Interviewer: The target is a NIPSNAP domain-containing protein from Micrococcaceae: MTVLPEMIATDTSERTTWMRRYTLEPSLADQFVQFLSQEVFPAREGRGFTIESVWLDSDKSQLTWFVSRLGSSAEFAEAEQAWEDSEERAEIFAGKPQFVTGKDVREVIRLR

The starting design is a 90-residue minibinder: MSPEERRRLIRAMRRLIRRLRRVLRRRRRRGRRGSASERRAQRAREEQAAFDAAEELAEIERRARGHHVSGEFLRLAQELRDLINLILPV

The two are predicted to dock like this:
């Protein structure tokens, strides 16, 4: 068995990724996608989140997206809570229709 | 729709608003106490309360469909939607 030599400083760029899946009112799906693209995603990116990919079911009933951030799971959870509690988010969502009727969110591991 | 039914719908919306405001006040008081797992579980319960309120609002709006509704009705419905959107992060 070959053992690598004592390692040079390792890559410190741990990255945490969450999958977010929303059930939508189909008649509002296009408006929701526009809202996410124009307001929510830029605000999240300003807080260090990366929007990895965004997918809409062909019948527009569900939207699935993957969001990541440098750091540990604990650091991601803290950034998420800060976003959820922010005045910026409250202002972005004020006066909006109710887009989502269901939610499934979980941490995931990128495999490729 | 009868004046009595209109009053019942408004009271139902006010009840839902109070319920969700209580959720948000408790969230603020609790802050970041507890483990990450406990905080996530509590957020899931809060989010379920918001989804339940959204279903109740949808029923209220269905019952009002086709009838004149007051400015107060419209204001309360939007206030309730704003609270739901505040609790349900995207």
């Amino acid at each position: 068995m070959t053992v690598l030599p004592e390692m040079i400083a390792t890559d410190t760029s741990e990255r945490t990724t969450w999958m977010r899946r929303y059930t939508l009112e189909p008649s509002l799906a296009d408006q929701f996608v526009q809202f996410l693209s124009q307001e929510v995603f830029p605000a999240r990116e300003g807080r260090g989140f990366t929007i990895e990919s965004v997918w809409l079911d062909s019948d527009k009933s569900q939207l699935t997206w993957f969001v990541s951030r440098l750091g540990s799971s604990a650091e991601f959870a803290e950034a998420e809570q800060a976003w959820e509690d922010s005045e910026e988010r409250a202002e972005i969502f004020a006066g909006k229709p109710q887009f989502v009727t269901g939610k499934d969110v979980r941490e995931v591991i990128r495999l490729r | 729709m009868s004046p009595e039914e209109r009053r019942r719908l408004i009271r139902a919306m006010r009840r839902l608003i109070r319920r969700l405001r209580r959720v948000l006040r408790r969230r603020r008081r609790r802050g970041r106490r507890g483990s990450a797992s406990e905080r996530r579980a509590q957020r899931a319960r809060e989010e379920q309360a918001a989804f339940d309120a959204a279903e109740e609002l949808a029923e209220i709006e269905r019952r009002a469909r086709g009838h004149h509704v007051s400015g107060e009705f419209l204001r309360l419905a939007q206030e309730l939607r704003d609270l739901i959107n505040l609790i349900l992060p995207v």

Where do they meet?

Designer: The binder's second helix faces the target's helical E78, Q81, E84 and D85, and its strand around G102. The third helix follows the target's G95–Q98 loop, and the tail nestles against the target's Y22, F32 and F93. Nothing here has been made or tested; structures and binding outcomes alike are predictions.

Interviewer: What happens with R39K and V90E together?

Designer: The result is less likely to bind, by the model, so the starting sequence remains the working design. R39 pairs with the target's E78, and V90 sits among its aromatic rings. Burying glutamate there could be costly, but the new pose is too uncertain to blame either replacement.

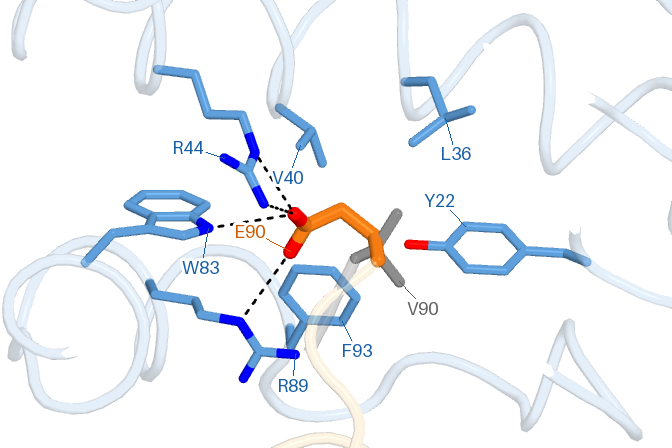
V90E near the target's Y22, R44 and F93, with the old side chain gray, the new one orange and target residues blue. Dashes in these pictures mark polar contacts in a single prediction; some don't hold up in repeat predictions, and the text doesn't count them.

Interviewer: And Q78Y with N85W, in the third helix?

Designer: We expect a much weaker binder and drop both. Q78 rests on the target's G95, while N85 hydrogen-bonds to its backbone at K96 and P97. Bulky rings may not fit, though no reliable pose emerges to show it.

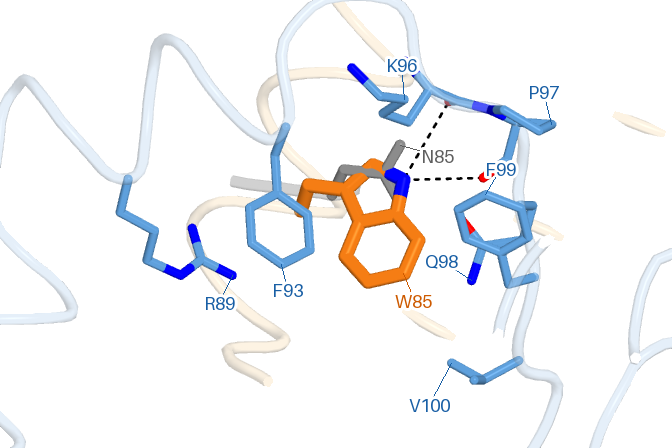
N85W beside the target's F93, K96 and P97.

Interviewer: What about A36I, in the second helix?

Designer: Binding becomes more likely, by the model, and I36 joins the working design. Alanine makes no consistent contact, whereas isoleucine lies against the target's A77 and E78. Its larger nonpolar side chain probably bridges a gap between the helices.

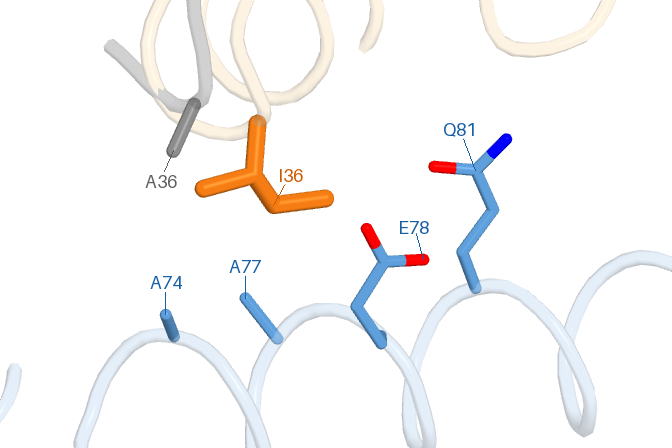
A36I facing the target's A77 and E78.

Interviewer: Further along that helix, A54G?

Designer: This is expected to be a stronger binder, so it carries forward. Both residues only graze the target's Q98, and glycine usually destabilizes helices, leaving the gain unexplained.

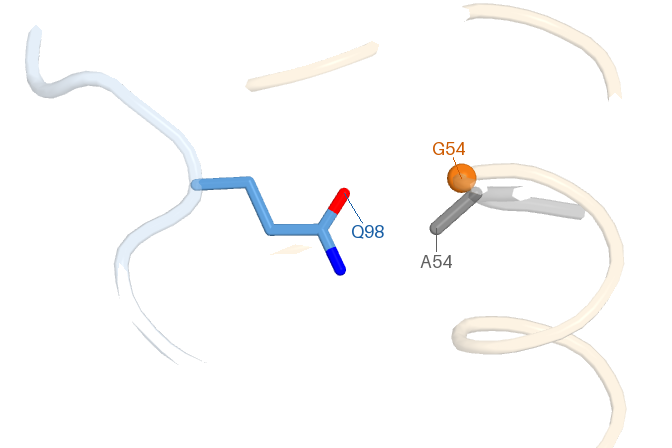
A54G near the target's Q98.

Interviewer: How does F51E fare?

Designer: It is less likely to bind, by the model, and F51 stays. The ring covers the target's strand from V100 to K103; glutamate touches only G102. A broad nonpolar face seems to suit this surface better than a charge.

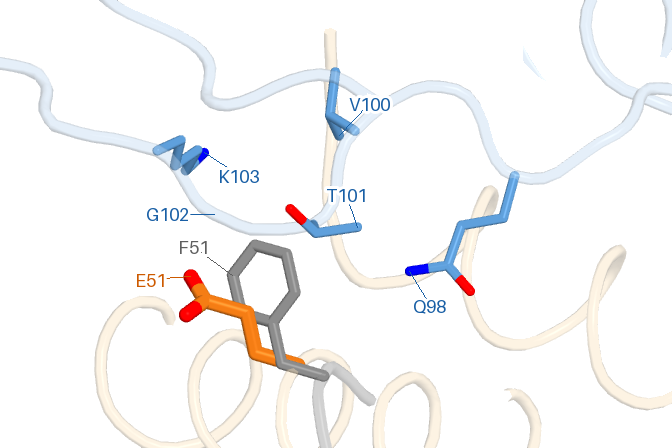
F51E against the target's V100 through K103.

Interviewer: And F51Y?

Designer: Again a weaker binder is expected, so we retain phenylalanine. Tyrosine covers most of the strand but loses the target's K103, and the binder's tail loses backbone hydrogen bonds to Y22 and W83. Even an added hydroxyl may disturb the fit.

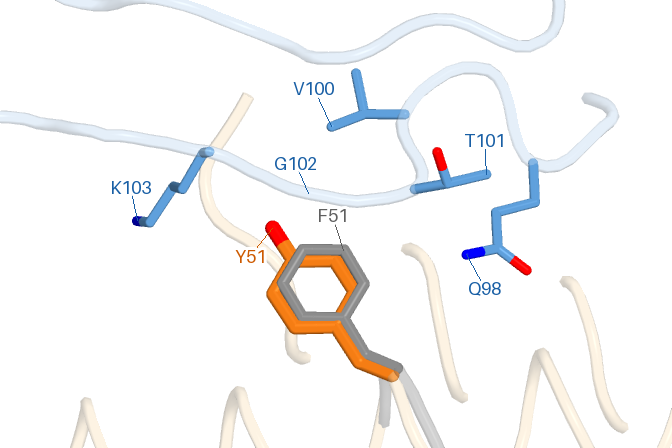
F51Y against the target's V100 through K103.

Interviewer: What does D82T do in the third helix?

Designer: It makes binding far less likely, by the model, and is discarded. Aspartate hydrogen-bonds to the target's G95 backbone, while threonine finds no lasting partner. Its shorter reach probably leaves that loop unanchored.

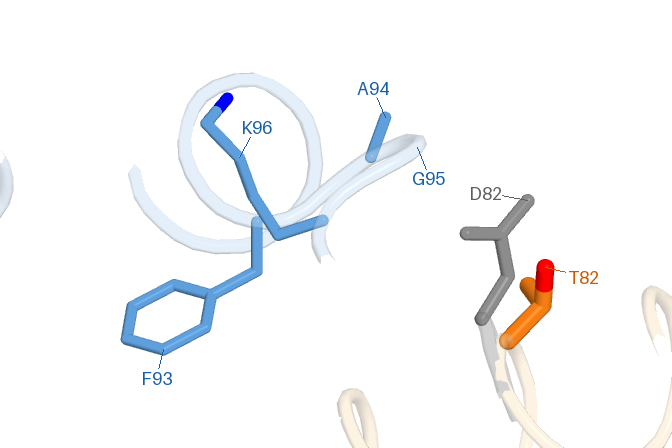
D82T beside the target's A94 and G95.

Interviewer: At the binder's tip, V90I?

Designer: We expect a stronger binder and adopt it. Isoleucine keeps valine's packing against the target's Y22, F32 and F93 and also reaches V100. The extra carbon plausibly fills the pocket better, although a backbone hydrogen bond to the target's R44 disappears.

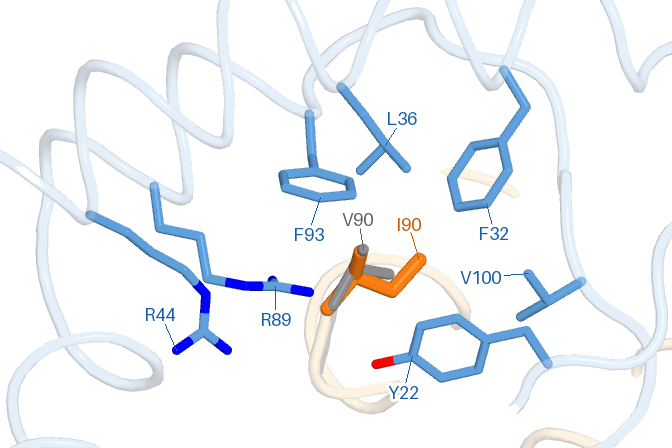
V90I among the target's Y22, F32, F93 and V100.

Interviewer: Take R27M, in the first helix.

Designer: By the model, it is much less likely to bind; arginine stays. R27 only brushes the target's D85, but with methionine the binder's I36 and R39 also lose hold of E78. Positive charge may help position the binder near this acidic patch.

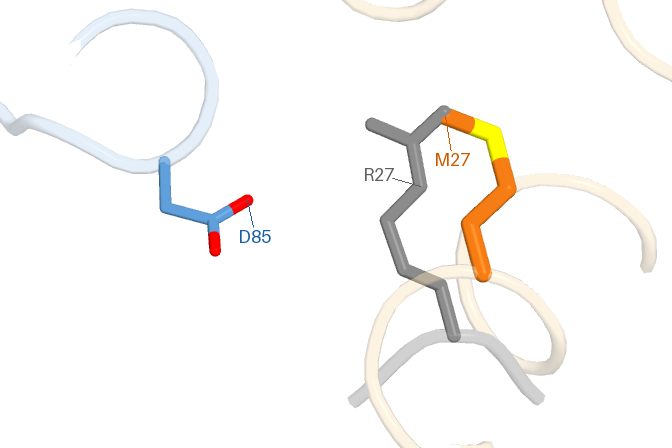
R27M near the target's D85.

Interviewer: This round combines R81M and P89G. What follows?

Designer: The pair is expected to give a stronger binder, and both enter the working design. Methionine rests on the target's P97, as arginine does. In the tail, glycine keeps proline's backbone hydrogen bond to the target's R20 and trades Y22 for K103, while I90 shifts away from F32. Flexibility may let the tail settle, but neither replacement can take sole credit.

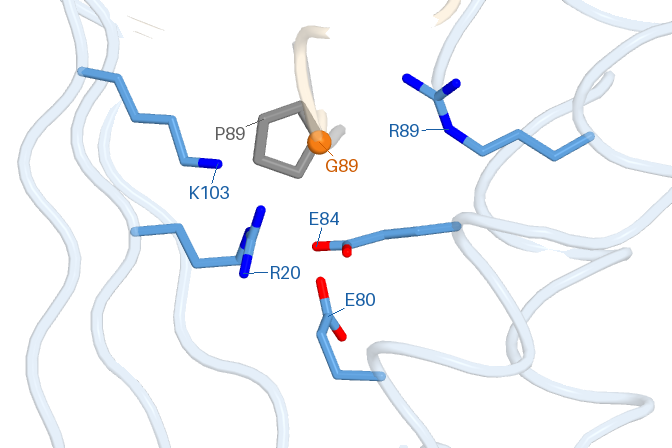
P89G near the target's R20, E84 and K103.

Interviewer: With those in place, what about I90V?

Designer: A much weaker binder is expected, so I90 remains. Valine regains the target's F32 but misses V100, and the binder's distant I36 and R39 lose E78. Filling this pocket may influence how the whole binder sits.

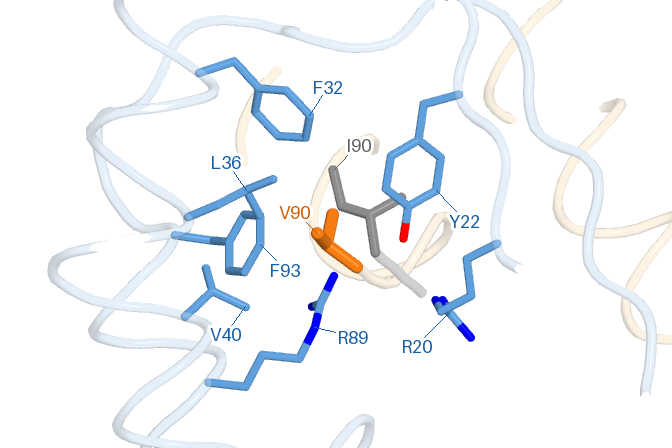
I90V among the target's Y22, F32 and F93.

Interviewer: And G54D?

Designer: Binding is far less likely, by the model, and we keep glycine. Aspartate presses against the target's Q98, while the binder's I36 packing and R39 salt bridge vanish. The added contact may lever the helix out of position.

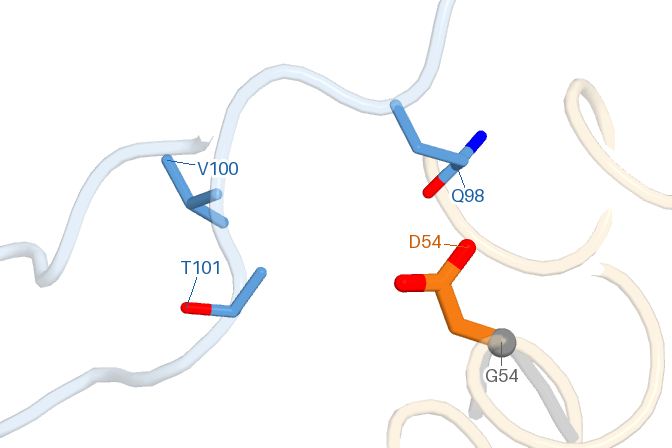
G54D beside the target's Q98 and V100.

Interviewer: What comes of R39H?

Designer: We expect a far weaker binder and reject it. Arginine forms a salt bridge with the target's E78 and a hydrogen bond with Q81. Histidine, shorter and mostly neutral, holds neither, and the binder's neighboring I36 loses packing too.

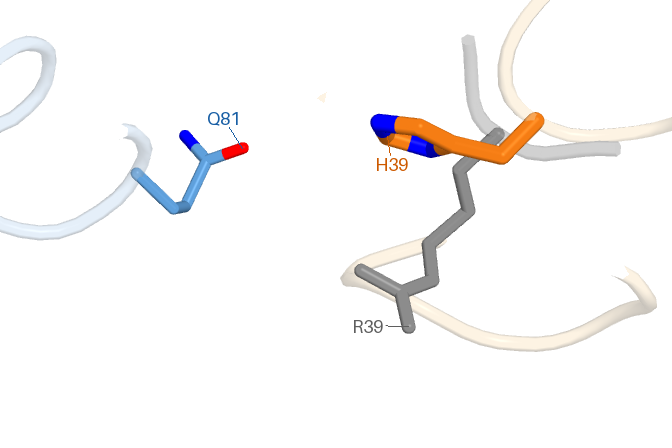
R39H near the target's Q81, with the old binder overlaid on the new pose.

Interviewer: How about G54E together with L86D?

Designer: That design is much less likely to bind, by the model, so neither is kept. E54 meets the target's Q98, and D86 swaps leucine's packing on A90 for a salt bridge with the target's R89. The binder's I36 and R39 lose contacts as with G54D, suggesting crowding at 54, though L86D may contribute.

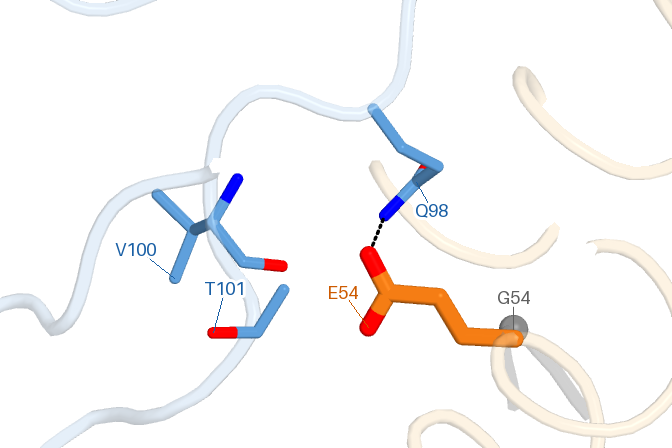
G54E beside the target's Q98 and V100.

Interviewer: And I36M with R43E?

Designer: Expect a much weaker binder; the working design stands. Methionine touches the target's S73 instead of A74, A77 and E78. Arginine's salt bridges with the target's E84 and D85 give way to glutamate near E84. Repulsion is plausible, but the two effects cannot be separated.

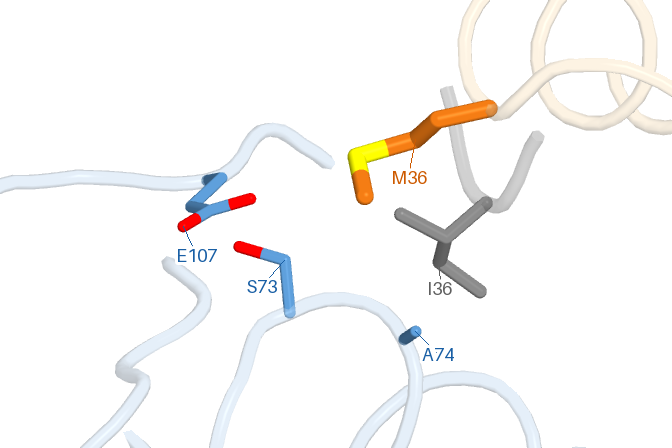
I36M near the target's S73 and A74, with the old binder overlaid on the new pose.

Interviewer: What does I90T bring?

Designer: It is far less likely to bind, by the model, and is set aside. Threonine touches the target's aromatic rings but, like valine, loses V100. Its hydroxyl also seems poorly suited to such nonpolar surroundings.

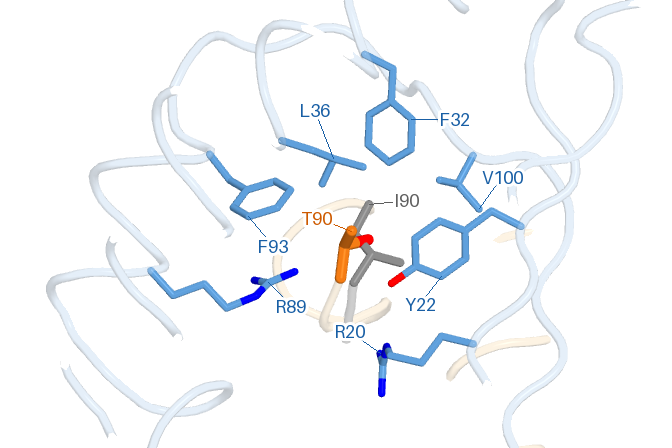
I90T among the target's Y22, F32, F93 and V100.

Interviewer: What about pairing I36S and R39Y?

Designer: A far weaker binder is expected, and both are dropped. Serine leaves isoleucine's patch for the target's S73. Tyrosine finds the target's W18, E80 and E84, but the salt bridges from binder positions 39 and 40 to E78 and E84 disappear. The new contacts apparently do not compensate.

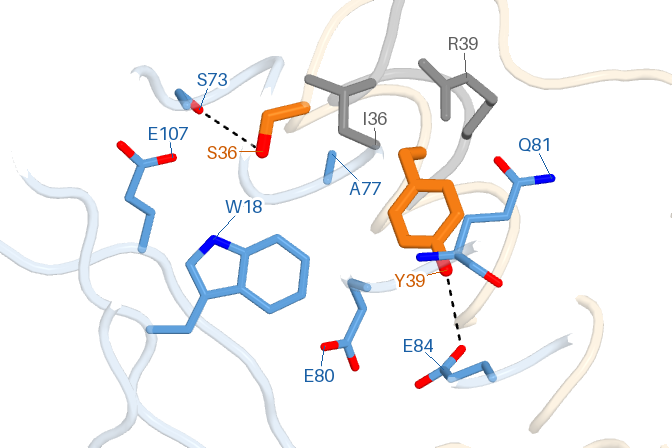
R39Y and I36S near the target's W18, S73 and E84, with the old binder overlaid on the new pose.

Interviewer: And R40K?

Designer: By the model, binding is much less likely, so R40 stays. Arginine lies on the target's A77 and pairs with E84; lysine sustains neither contact. Charge alone seems insufficient without arginine's reach and broad hydrogen-bonding head.

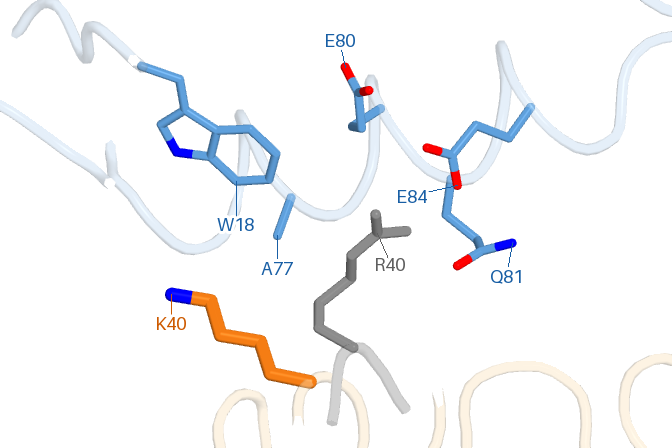
R40K near the target's A77 and E84.

Interviewer: Which design comes out best overall?

Designer: The one carrying A36I, A54G, R81M, P89G and V90I. It is expected to be a much stronger binder than the start, with a confidently predicted interface: MSPEERRRLIRAMRRLIRRLRRVLRRRRRRGRRGSISERRAQRAREEQAAFDAGEELAEIERRARGHHVSGEFLRLAQELMDLINLILGI

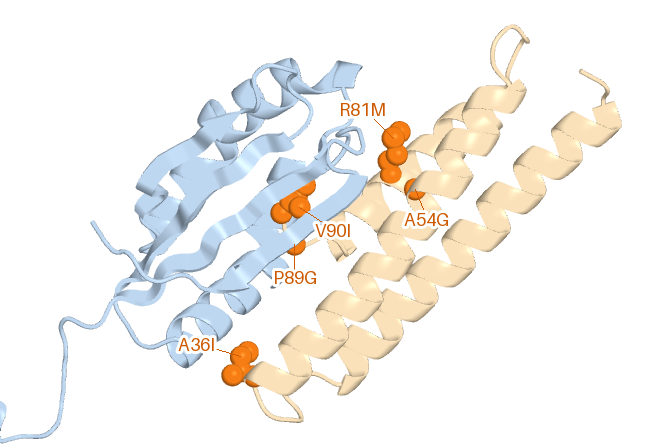
The final complex, with the target pale blue, the binder pale orange and changed side chains as orange spheres.

Interviewer: What does this target want from a binder?

Designer: The predictions favor arginines at binder positions 39, 40 and 43, facing the target's acidic helix, with another nearby at 27. They favor nonpolar packing from I36 on that helix, F51 on the strand and I90 in the aromatic pocket. D82 and N85 supply hydrogen bonds to the target's loop backbone. Glycine suits 54, while M81 and G89 are supported only as a pair.

They argue against acidic side chains at 54, polar groups at 51, smaller residues at 90, and replacing those arginines, even with lysine at 40. A new contact seems to help only when the binder keeps its hold elsewhere.